# Reviewing a minibinder against a thioesterase domain

An isoleucine on a β-strand stands out at this site on a thioesterase domain-containing protein, offering a greasy surface close to a histidine and a lysine-bearing loop. The starting design is a helical minibinder of 89 residues. Every structure and every effect on binding described here is predicted by computation, with none measured.

Target: MIFPANLTLDTLNNLGKGSMTDFLDIKFTKIGEDYLEATMPVDSRTKQPLGLLHGGANIVLAETLGSVAATCLVDHQKQYCVGLEINANHLKSVKAGYVTGITKPIHIGKKTQVWEIKIYTDQKELSCISRITMAVIDKK

Starting binder: GASVAGLSSEQRSELRSALRLVRAAPSIKALIRAVLRADGEDPDSPEDAEHGLRVAIFKLRHILEHSPDPGDRARARELLRQAAELRAQ

A model of the two together, with the target as the first chain:
């Protein structure tokens, strides 16, 4: 496992308490050997005016997954992570239910990390593909 | 079923890089050193040992998931077993 051995879903889900993550009801649901998984509802909080899942909401889910995963790989006493760039391609519209995001590493460096996020419909169809670059910043 | 044909350009490049390092490493400790050296770091740095281990695990799992060669996958499993033993210490 690339994540800390004591990492739990409760820890991950408490990171977003009182924030946009919490407001959108984004929930981490699995810690894999080299991936994190989270869900986001498709409802009035995440829909665009025509009733489809907003592309920006997909990007919030992607940003959350990639930035949390990157943060799990650094020593919190010495470092923290900040996002530098995110991109996304929205491949399928979603009207209801949930989407599930899975983030996996593309690159784990001392100063930068790159994470891929794939977001799936309830029918397991790829709805969005995203990539985020995270900077690793030293604390004083 | 691993297939190189179904991989993105970045995944193929990462697979080639991972295989190069893993095929040359006789042990997980040697792989960690090779990983740190490839990153331009001191291969003996005690402060970077955990980072080196995480990168090694990432590369080994990438091989397990994507390499079509059963020999490469078997070697990756053995090195992952050694990584788990290091983590338990």
């Amino acid at each position: 496992m690339i994540f800390p051995a004591n990492l739990t879903l409760d820890t991950l889900n408490n990171l977003g308490k009182g924030s946009m993550t919490d407001f959108l009801d984004i929930k981490f649901t699995k810690i894999g050997e080299d991936y994190l998984e989270a869900t986001m509802p498709v409802d009035s909080r995440t829909k665009q005016p025509l009733g489809l899942l907003h592309g920006g909401a997909n990007i919030v889910l992607a940003e959350t997954l990639g930035s949390v995963a990157a943060t799990c790989l650094v020593d919190h006493q010495k470092q923290y992570c900040v996002g530098l760039e995110i991109n996304a391609n929205h491949l399928k519209s979603v009207k209801a239910g949930y989407v599930t995001g899975i983030t996996k590493p593309i690159h784990i460096g001392k100063k930068t990390q790159v994470w891929e996020i794939k977001i799936y419909t309830d029918q397991k169809e790829l709805s969005c593909i995203s990539r985020i670059t995270m900077a690793v910043i030293d604390k004083k | 079923g691993a297939s190189v044909a179904g991989l993105s350009s970045e995944q193929r490049s990462e697979l080639r890089s991972a295989l190069r390092l893993v095929r040359a490493a006789p042990s997980i400790k040697a792989l960690i050193r090779a990983v740190l050296r490839a990153d331009g770091e001191d291969p003996d740095s005690p402060e970077d040992a955990e980072h080196g281990l995480r990168v090694a695990i990432f590369k080994l799992r990438h091989i397990l998931e994507h390499s079509p060669d059963p020999g490469d996958r078997a070697r990756a499993r053995e090195l992952l077993r050694q990584a788990a033993e290091l983590r338990a210490q």

That isoleucine is the target's I108, and the binder's third helix lies across it through H51, V55 and F58. Around it, the target presents basic K104, K110 and R131, acidic E33 and D34, and nonpolar M1, I2 and L73. Each candidate applies a set of swaps to the working design, the best so far, and is compared with it. Swaps are always in the binder, and since they come in groups, explanations are inferences.

## 1. E41G/R87E

Binder E41, in a loop, rests against target K110, while R87 in helix 4 hydrogen-bonds to the backbone of target M1. The modelled interface deteriorates, and the starting design stays. G41 and E87 only graze those partners, and new hydrogen bonds elsewhere do not compensate. Glycine has no side chain to offer the lysine, and glutamate cannot donate a hydrogen bond as arginine does.

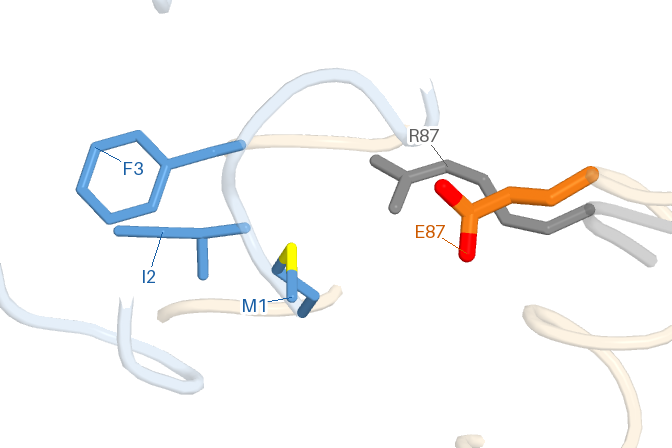
R87E is shown near target M1, I2 and F3, with the old side chain gray, the new one orange and target residues blue. Each close-up shows one of several predicted models, with close polar atoms joined by dashes; a bond that most other predictions lack is treated as absent in the text.

## 2. E47Q/R54N/V55I

In helix 3, E47 skims target K78 and V55 touches target I108. R54 lies against target I2 and L73, hydrogen-bonding to both backbones. This candidate comes out far behind in the prediction and is dropped. It has no reliable placement, so its contacts cannot be read. Asparagine may be too short to replace arginine, or isoleucine may crowd I108.

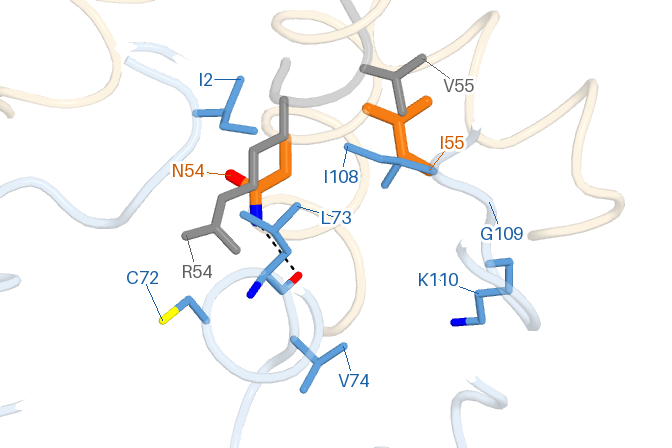
R54N and V55I are shown with target I2, L73, I108 and neighbouring residues.

## 3. D39E/H62Q/Q82E

None of these binder residues, in helices 2, 3 and 4 respectively, has a steady target contact. The modelled interface improves, making this the working design. E39 now brushes target I108, G109 and K110, Q62 brushes target P105, and E82 remains out of contact. Binder E14 also gains a hydrogen bond to target H107. Glutamate's extra reach toward K110 may help, but such light contacts do not fully explain the gain.

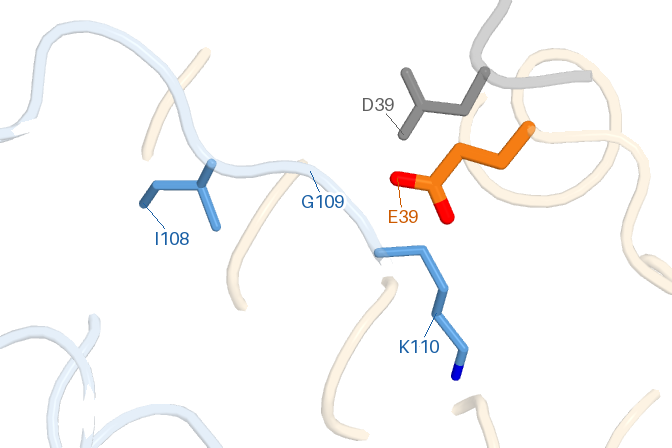
D39E is shown beside target I108, G109 and K110.

## 4. E10W/E14Y/D48Y

Binder E10 and E14 in helix 1 make, respectively, a salt bridge with target R131 and a hydrogen bond to target H107. D48 in helix 3 pairs with target K110. The candidate is expected to be a much weaker binder and is set aside. No dependable complex emerges, plausibly because bulky, neutral rings replace acids that complement basic and polar partners.

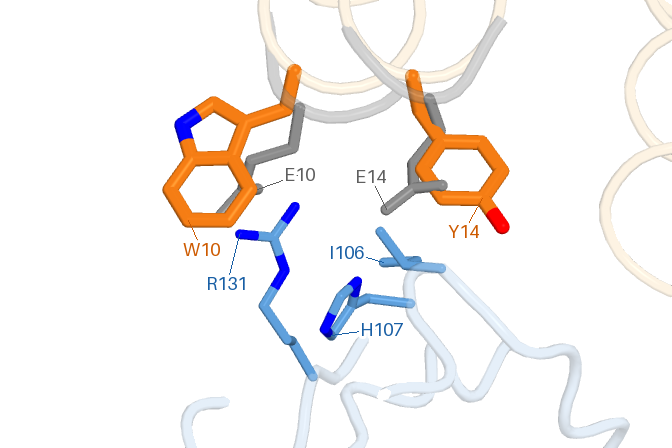
E10W and E14Y are shown near target I106, H107 and R131, with the variant laid onto the earlier design's pose.

## 5. E47D/F58L

Binder E47 has only a glancing contact with target K78, whereas F58 covers the target strand from P105 through I108. The candidate is predicted to bind more weakly, so neither swap is kept. D47 still skims K78, but L58 reaches only P105 and I108, losing I106 and H107. Leucine probably covers this stretch less well than a broad aromatic ring.

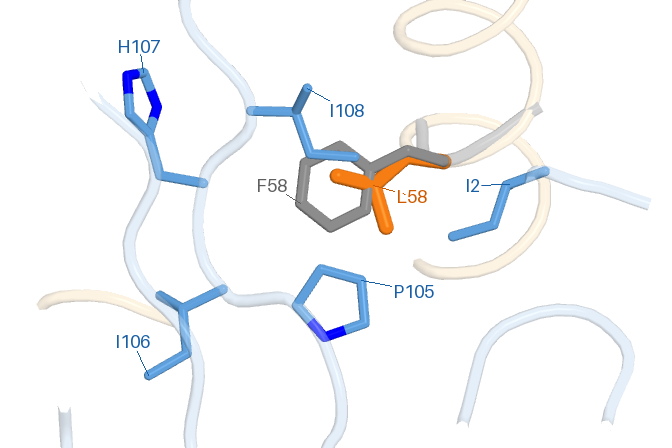
F58L is shown with target I2 and the strand from P105 to I108.

## 6. Q11M/R61T/R87M

Binder Q11 in helix 1 has no steady partner. R61 in helix 3 lies along target E33 and D34, forming a salt bridge with D34, and R87 bonds to the target's M1 backbone. The modelled interface deteriorates sharply, leaving the working design unchanged. The binder's position becomes uncertain, perhaps because threonine cannot pair with the acids and methionine cannot supply the hydrogen bond.

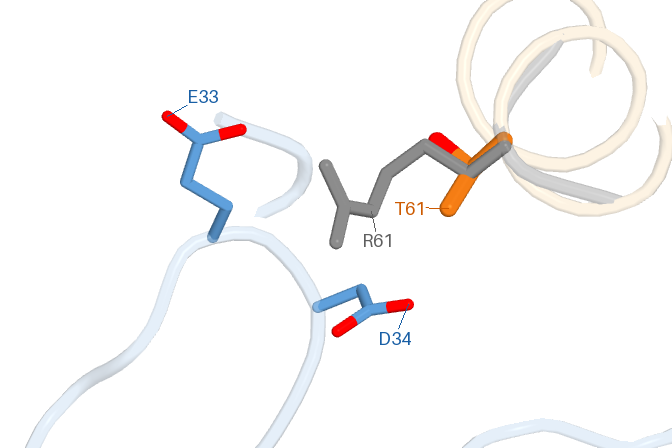
R61T is shown beside target E33 and D34.

## 7. S8D/Q11E/H51W

Binder S8, in the loop before helix 1, grazes target R131. Q11 lacks a steady contact, and H51 leans on target K110. This candidate comes out ahead in the prediction and becomes the working design.

D8 and E11 both form salt bridges with R131, and E11 also touches target I106, although it sits near the like charge of target E116. W51 spreads over target G109 and K110, while binder E39 gains a hydrogen bond to the K110 backbone. Charge pairing and a larger ring over the exposed glycine could both contribute.

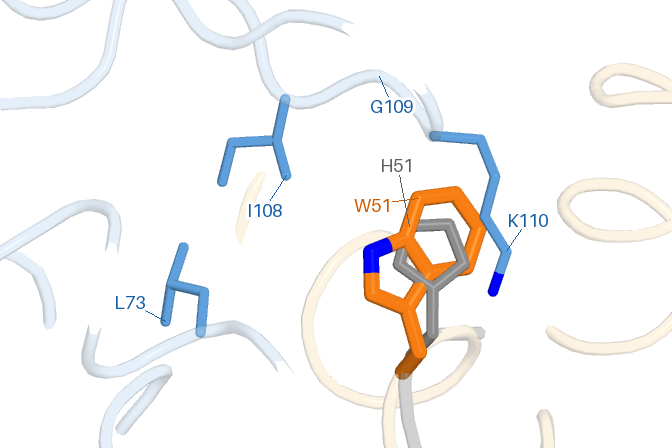
H51W is shown with target L73, I108, G109 and K110.

## 8. E10M/R54M

Binder E10 now touches target I106 as well as pairing with target R131. R54 rests against target I2 and P4 and hydrogen-bonds to the backbones of target C72 and L73. The candidate is predicted to bind more tightly, and both swaps are carried forward.

M10 contacts target I106 and V114, and M54 settles among target I2, L73 and I108. Flexible nonpolar chains appear to suit these patches well enough to offset the lost polar bonds. With binder D8 and E11 already serving R131, the charge at position 10 may be dispensable.

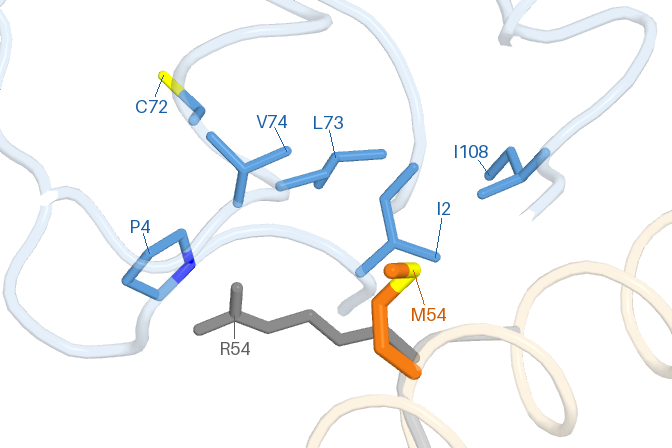
R54M is shown among target I2, P4, C72, L73, V74 and I108.

## 9. M10I/W51H/E82Q

Binder M10 lies against target I106 and V114, W51 covers target G109 and K110, and E82 has no steady contact. The candidate comes out behind in the prediction and is not kept. I10 only skims target I106 and R131, H51 loses G109, and Q82 stays clear. Binder E39 also loses its hydrogen bond. Shorter reach at position 10 and a smaller ring at 51 are both plausible causes.

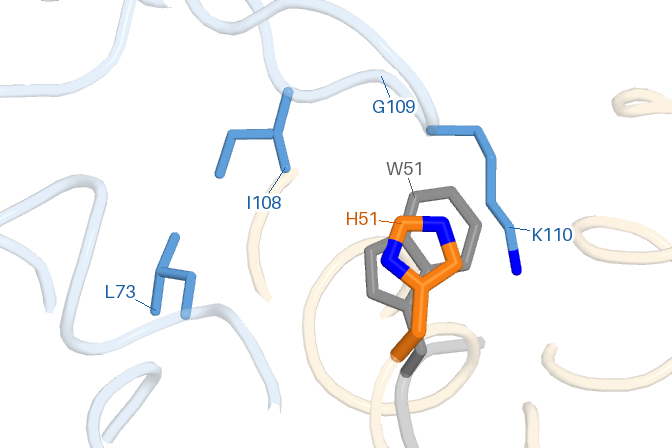
W51H is shown beside target L73, I108, G109 and K110.

## 10. E14L/W51D

Binder E14 touches and hydrogen-bonds to target H107, while W51 lies over target G109 and K110. The candidate is expected to be a far weaker binder, and the working design stands. The model finds no convincing arrangement. Leucine cannot make the hydrogen bond, and aspartate, despite complementing lysine's charge, offers little of tryptophan's surface.

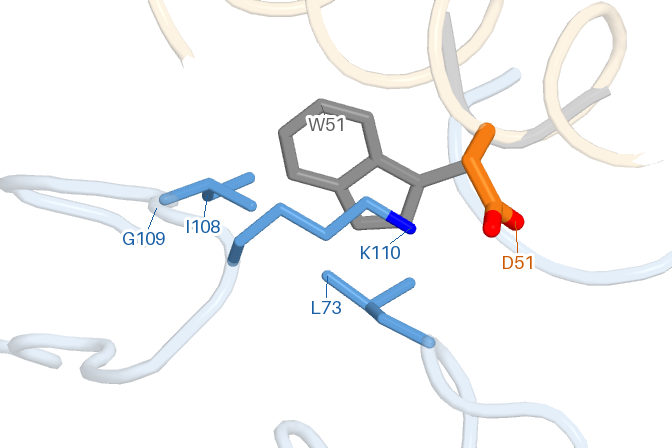
W51D is shown near target L73, I108, G109 and K110, with the variant laid onto the earlier design's pose.

## 11. M10Q/E14L/E65L

Binder M10 contacts target I106 and V114, and E14 bonds to target H107. E65 in helix 3 pairs with target K104 but sits close to acidic target D34. The modelled interface deteriorates greatly, so the swaps are discarded.

Q10 and L14 both touch I106, leaving V114 and H107, and L65 merely grazes D34. Binder E11 loses its bridge to target R131, and F58 loses I106. Helix 1 seems to shift, and relieving the repulsion at position 65 also sacrifices a salt bridge.

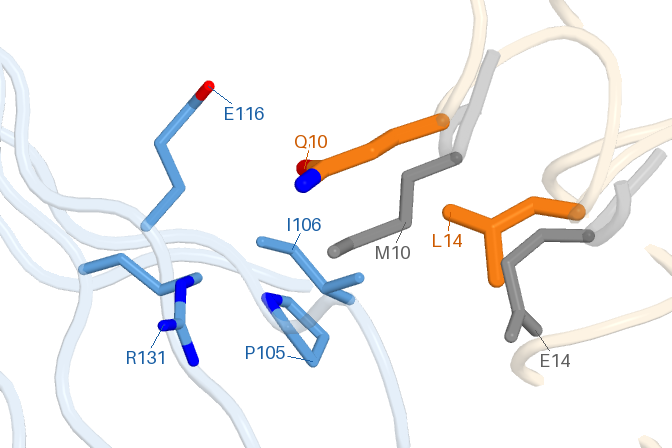
M10Q and E14L are shown near target P105, I106, E116 and R131, with the old binder laid onto the new pose.

## 12. E41D/M54K

Binder E41 rests against target K110, and M54 sits among target I2, L73 and I108. The candidate is predicted to bind much more weakly and is dropped. D41 gains a salt bridge with K110. K54 touches L73 and hydrogen-bonds to its backbone but loses both isoleucines. The new polar bonds probably fail to repay the lost nonpolar contact.

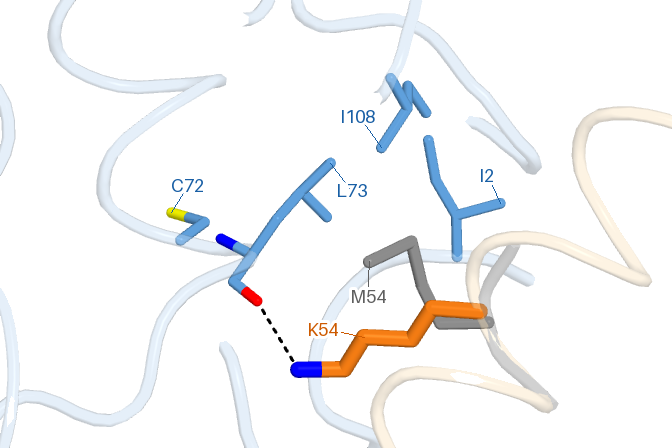
M54K is shown with target I2, C72, L73 and I108.

## 13. E39R/R61Q/R87K

Binder E39 and R87 hydrogen-bond to the backbones of target K110 and M1 respectively, and R61 pairs with target D34. This candidate falls far behind in the prediction, and nothing is carried forward. Its placement is unreliable. Likely liabilities include a positive charge near K110 and the loss of one beside target E33 and D34.

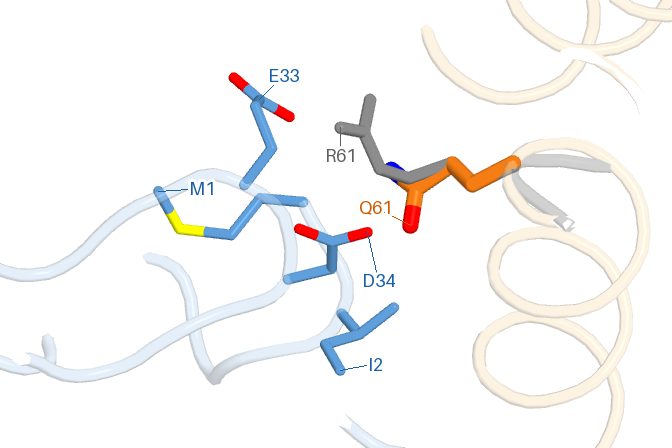
R61Q is shown near target M1, I2, E33 and D34, with the variant laid onto the earlier design's pose.

## 14. E14R/E41N/V55I

Binder E14 bonds to target H107, E41 touches target K110, and V55 now only brushes target I108. The modelled interface deteriorates severely, so the working design remains. With no trustworthy complex to inspect, the cause is open. Removing acids and adding an arginine may suit this lysine- and arginine-bearing surface poorly. V55I, also present in candidate 2, is another suspect.

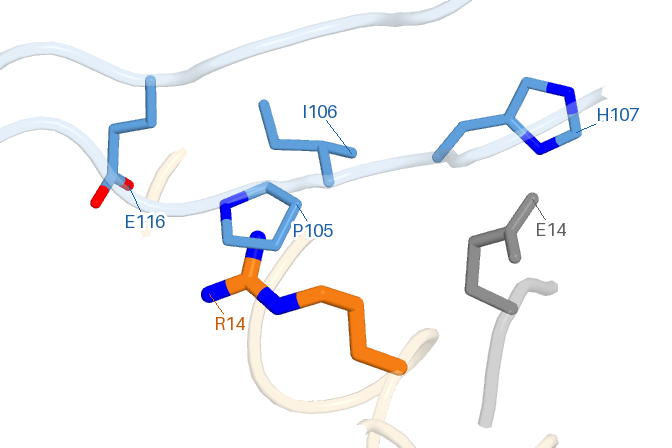
E14R is shown with target P105, I106, H107 and E116.

## 15. E11L/E39Q/R61K

Binder E11 touches target I106 and pairs with target R131, close to target E116. E39 bonds to the target's K110 backbone, and R61 pairs with target D34. The candidate is expected to be a weaker binder and is passed over.

L11 keeps I106, shedding both the repulsion and the salt bridge. Q39 preserves the hydrogen bond, and K61 moves its salt bridge to target E33. Losing the pairing with R131 is a plausible cost, though the other swaps may contribute.

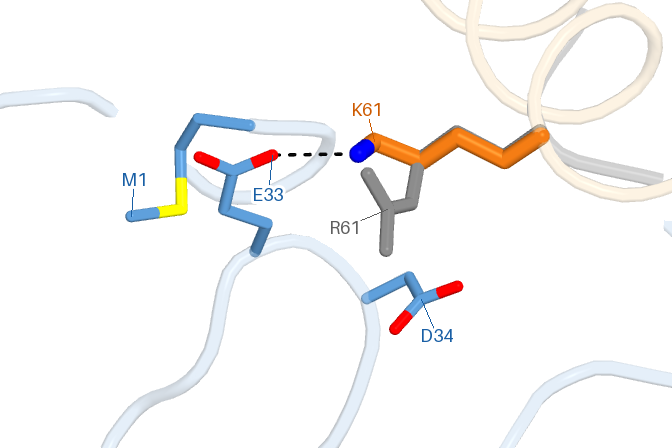
R61K is shown near target M1, E33 and D34.

## 16. M10V/E41D

Binder M10 spans target I106 and V114, while E41 leans on target K110. The candidate is predicted to bind more weakly and is not adopted. V10 retains only I106, suggesting that valine is too short, and D41 again pairs with K110. Because candidate 12 shares E41D and falls further, M54K looks more costly than M10V.

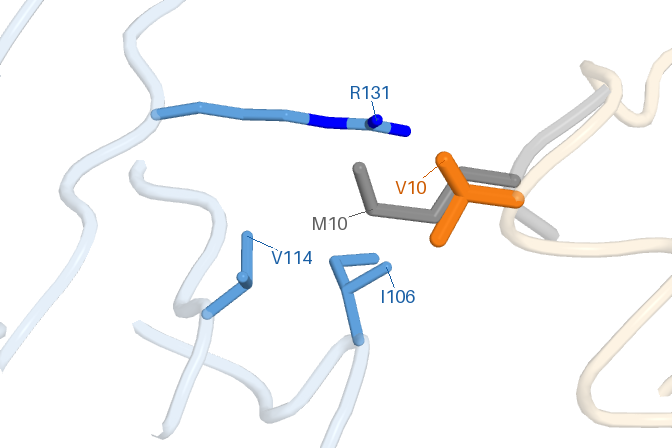
M10V is shown beside target I106, V114 and R131.

## 17. E14D/F58R

Binder E14 bonds to target H107, and F58 covers target P105 through I108. The candidate comes out far behind in the prediction, and both swaps are rejected. No credible binding position is found. Aspartate may fall short of the histidine, while arginine would put a charge on a largely nonpolar stretch.

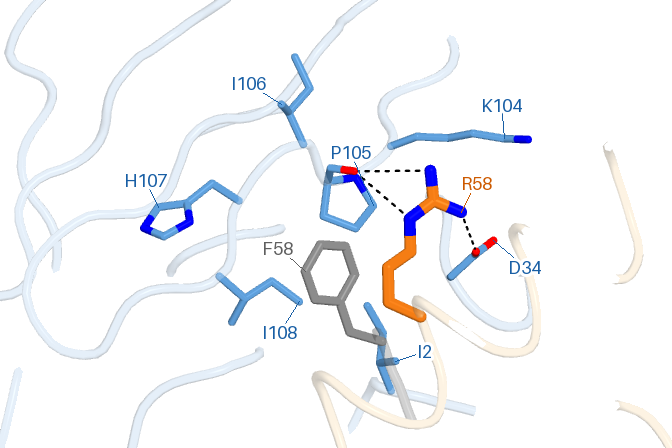
F58R is shown with target I2, D34 and the strand from K104 to I108.

## The resulting design

The best design is candidate 8, which accumulates S8D/E10M/Q11E/D39E/H51W/R54M/H62Q/Q82E. It is expected to be a much stronger binder than the starting design, and its interface is modelled with confidence.

Final binder: GASVAGLDSMERSELRSALRLVRAAPSIKALIRAVLRAEGEDPDSPEDAEWGLMVAIFKLRQILEHSPDPGDRARARELLREAAELRAQ

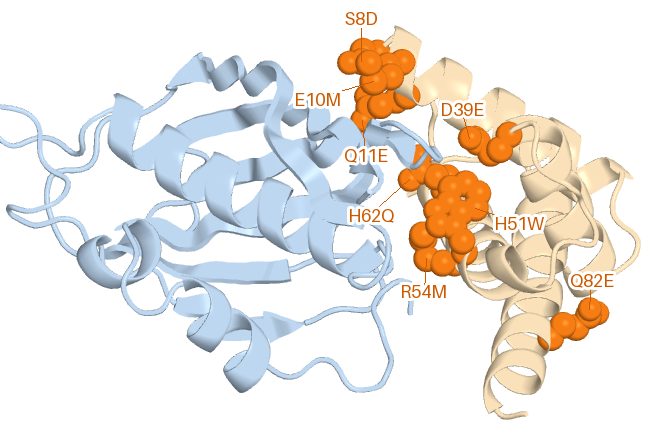
The final complex is shown with the target pale blue, the binder pale orange and side chains that differ from the start as orange spheres.

## What this target asks of a binder

The predictions favor broad or long nonpolar side chains at the centre. Binder F58 covers target P105 through I108, and W51 covers target G109 and K110. M54 fits among target I2, L73 and I108, while M10 reaches target I106 and V114.

Around these, the predictions favor matched polar partners. Binder D8 and E11 face target R131, E14 bonds to target H107, and E39, E41 and D48 gather around target K110. Binder R61 meets target D34, E65 meets target K104, and R87 bonds to the target's M1 backbone.

They argue against shorter side chains at binder position 10, smaller or charged ones at 51 and 58, and asparagine or lysine at 54. Every candidate replacing E14 falls far behind, as does every one removing the positive charge at 61. No swap is tested alone, so these preferences rest on combinations. Within them, a new salt bridge does not appear to make up for lost nonpolar coverage.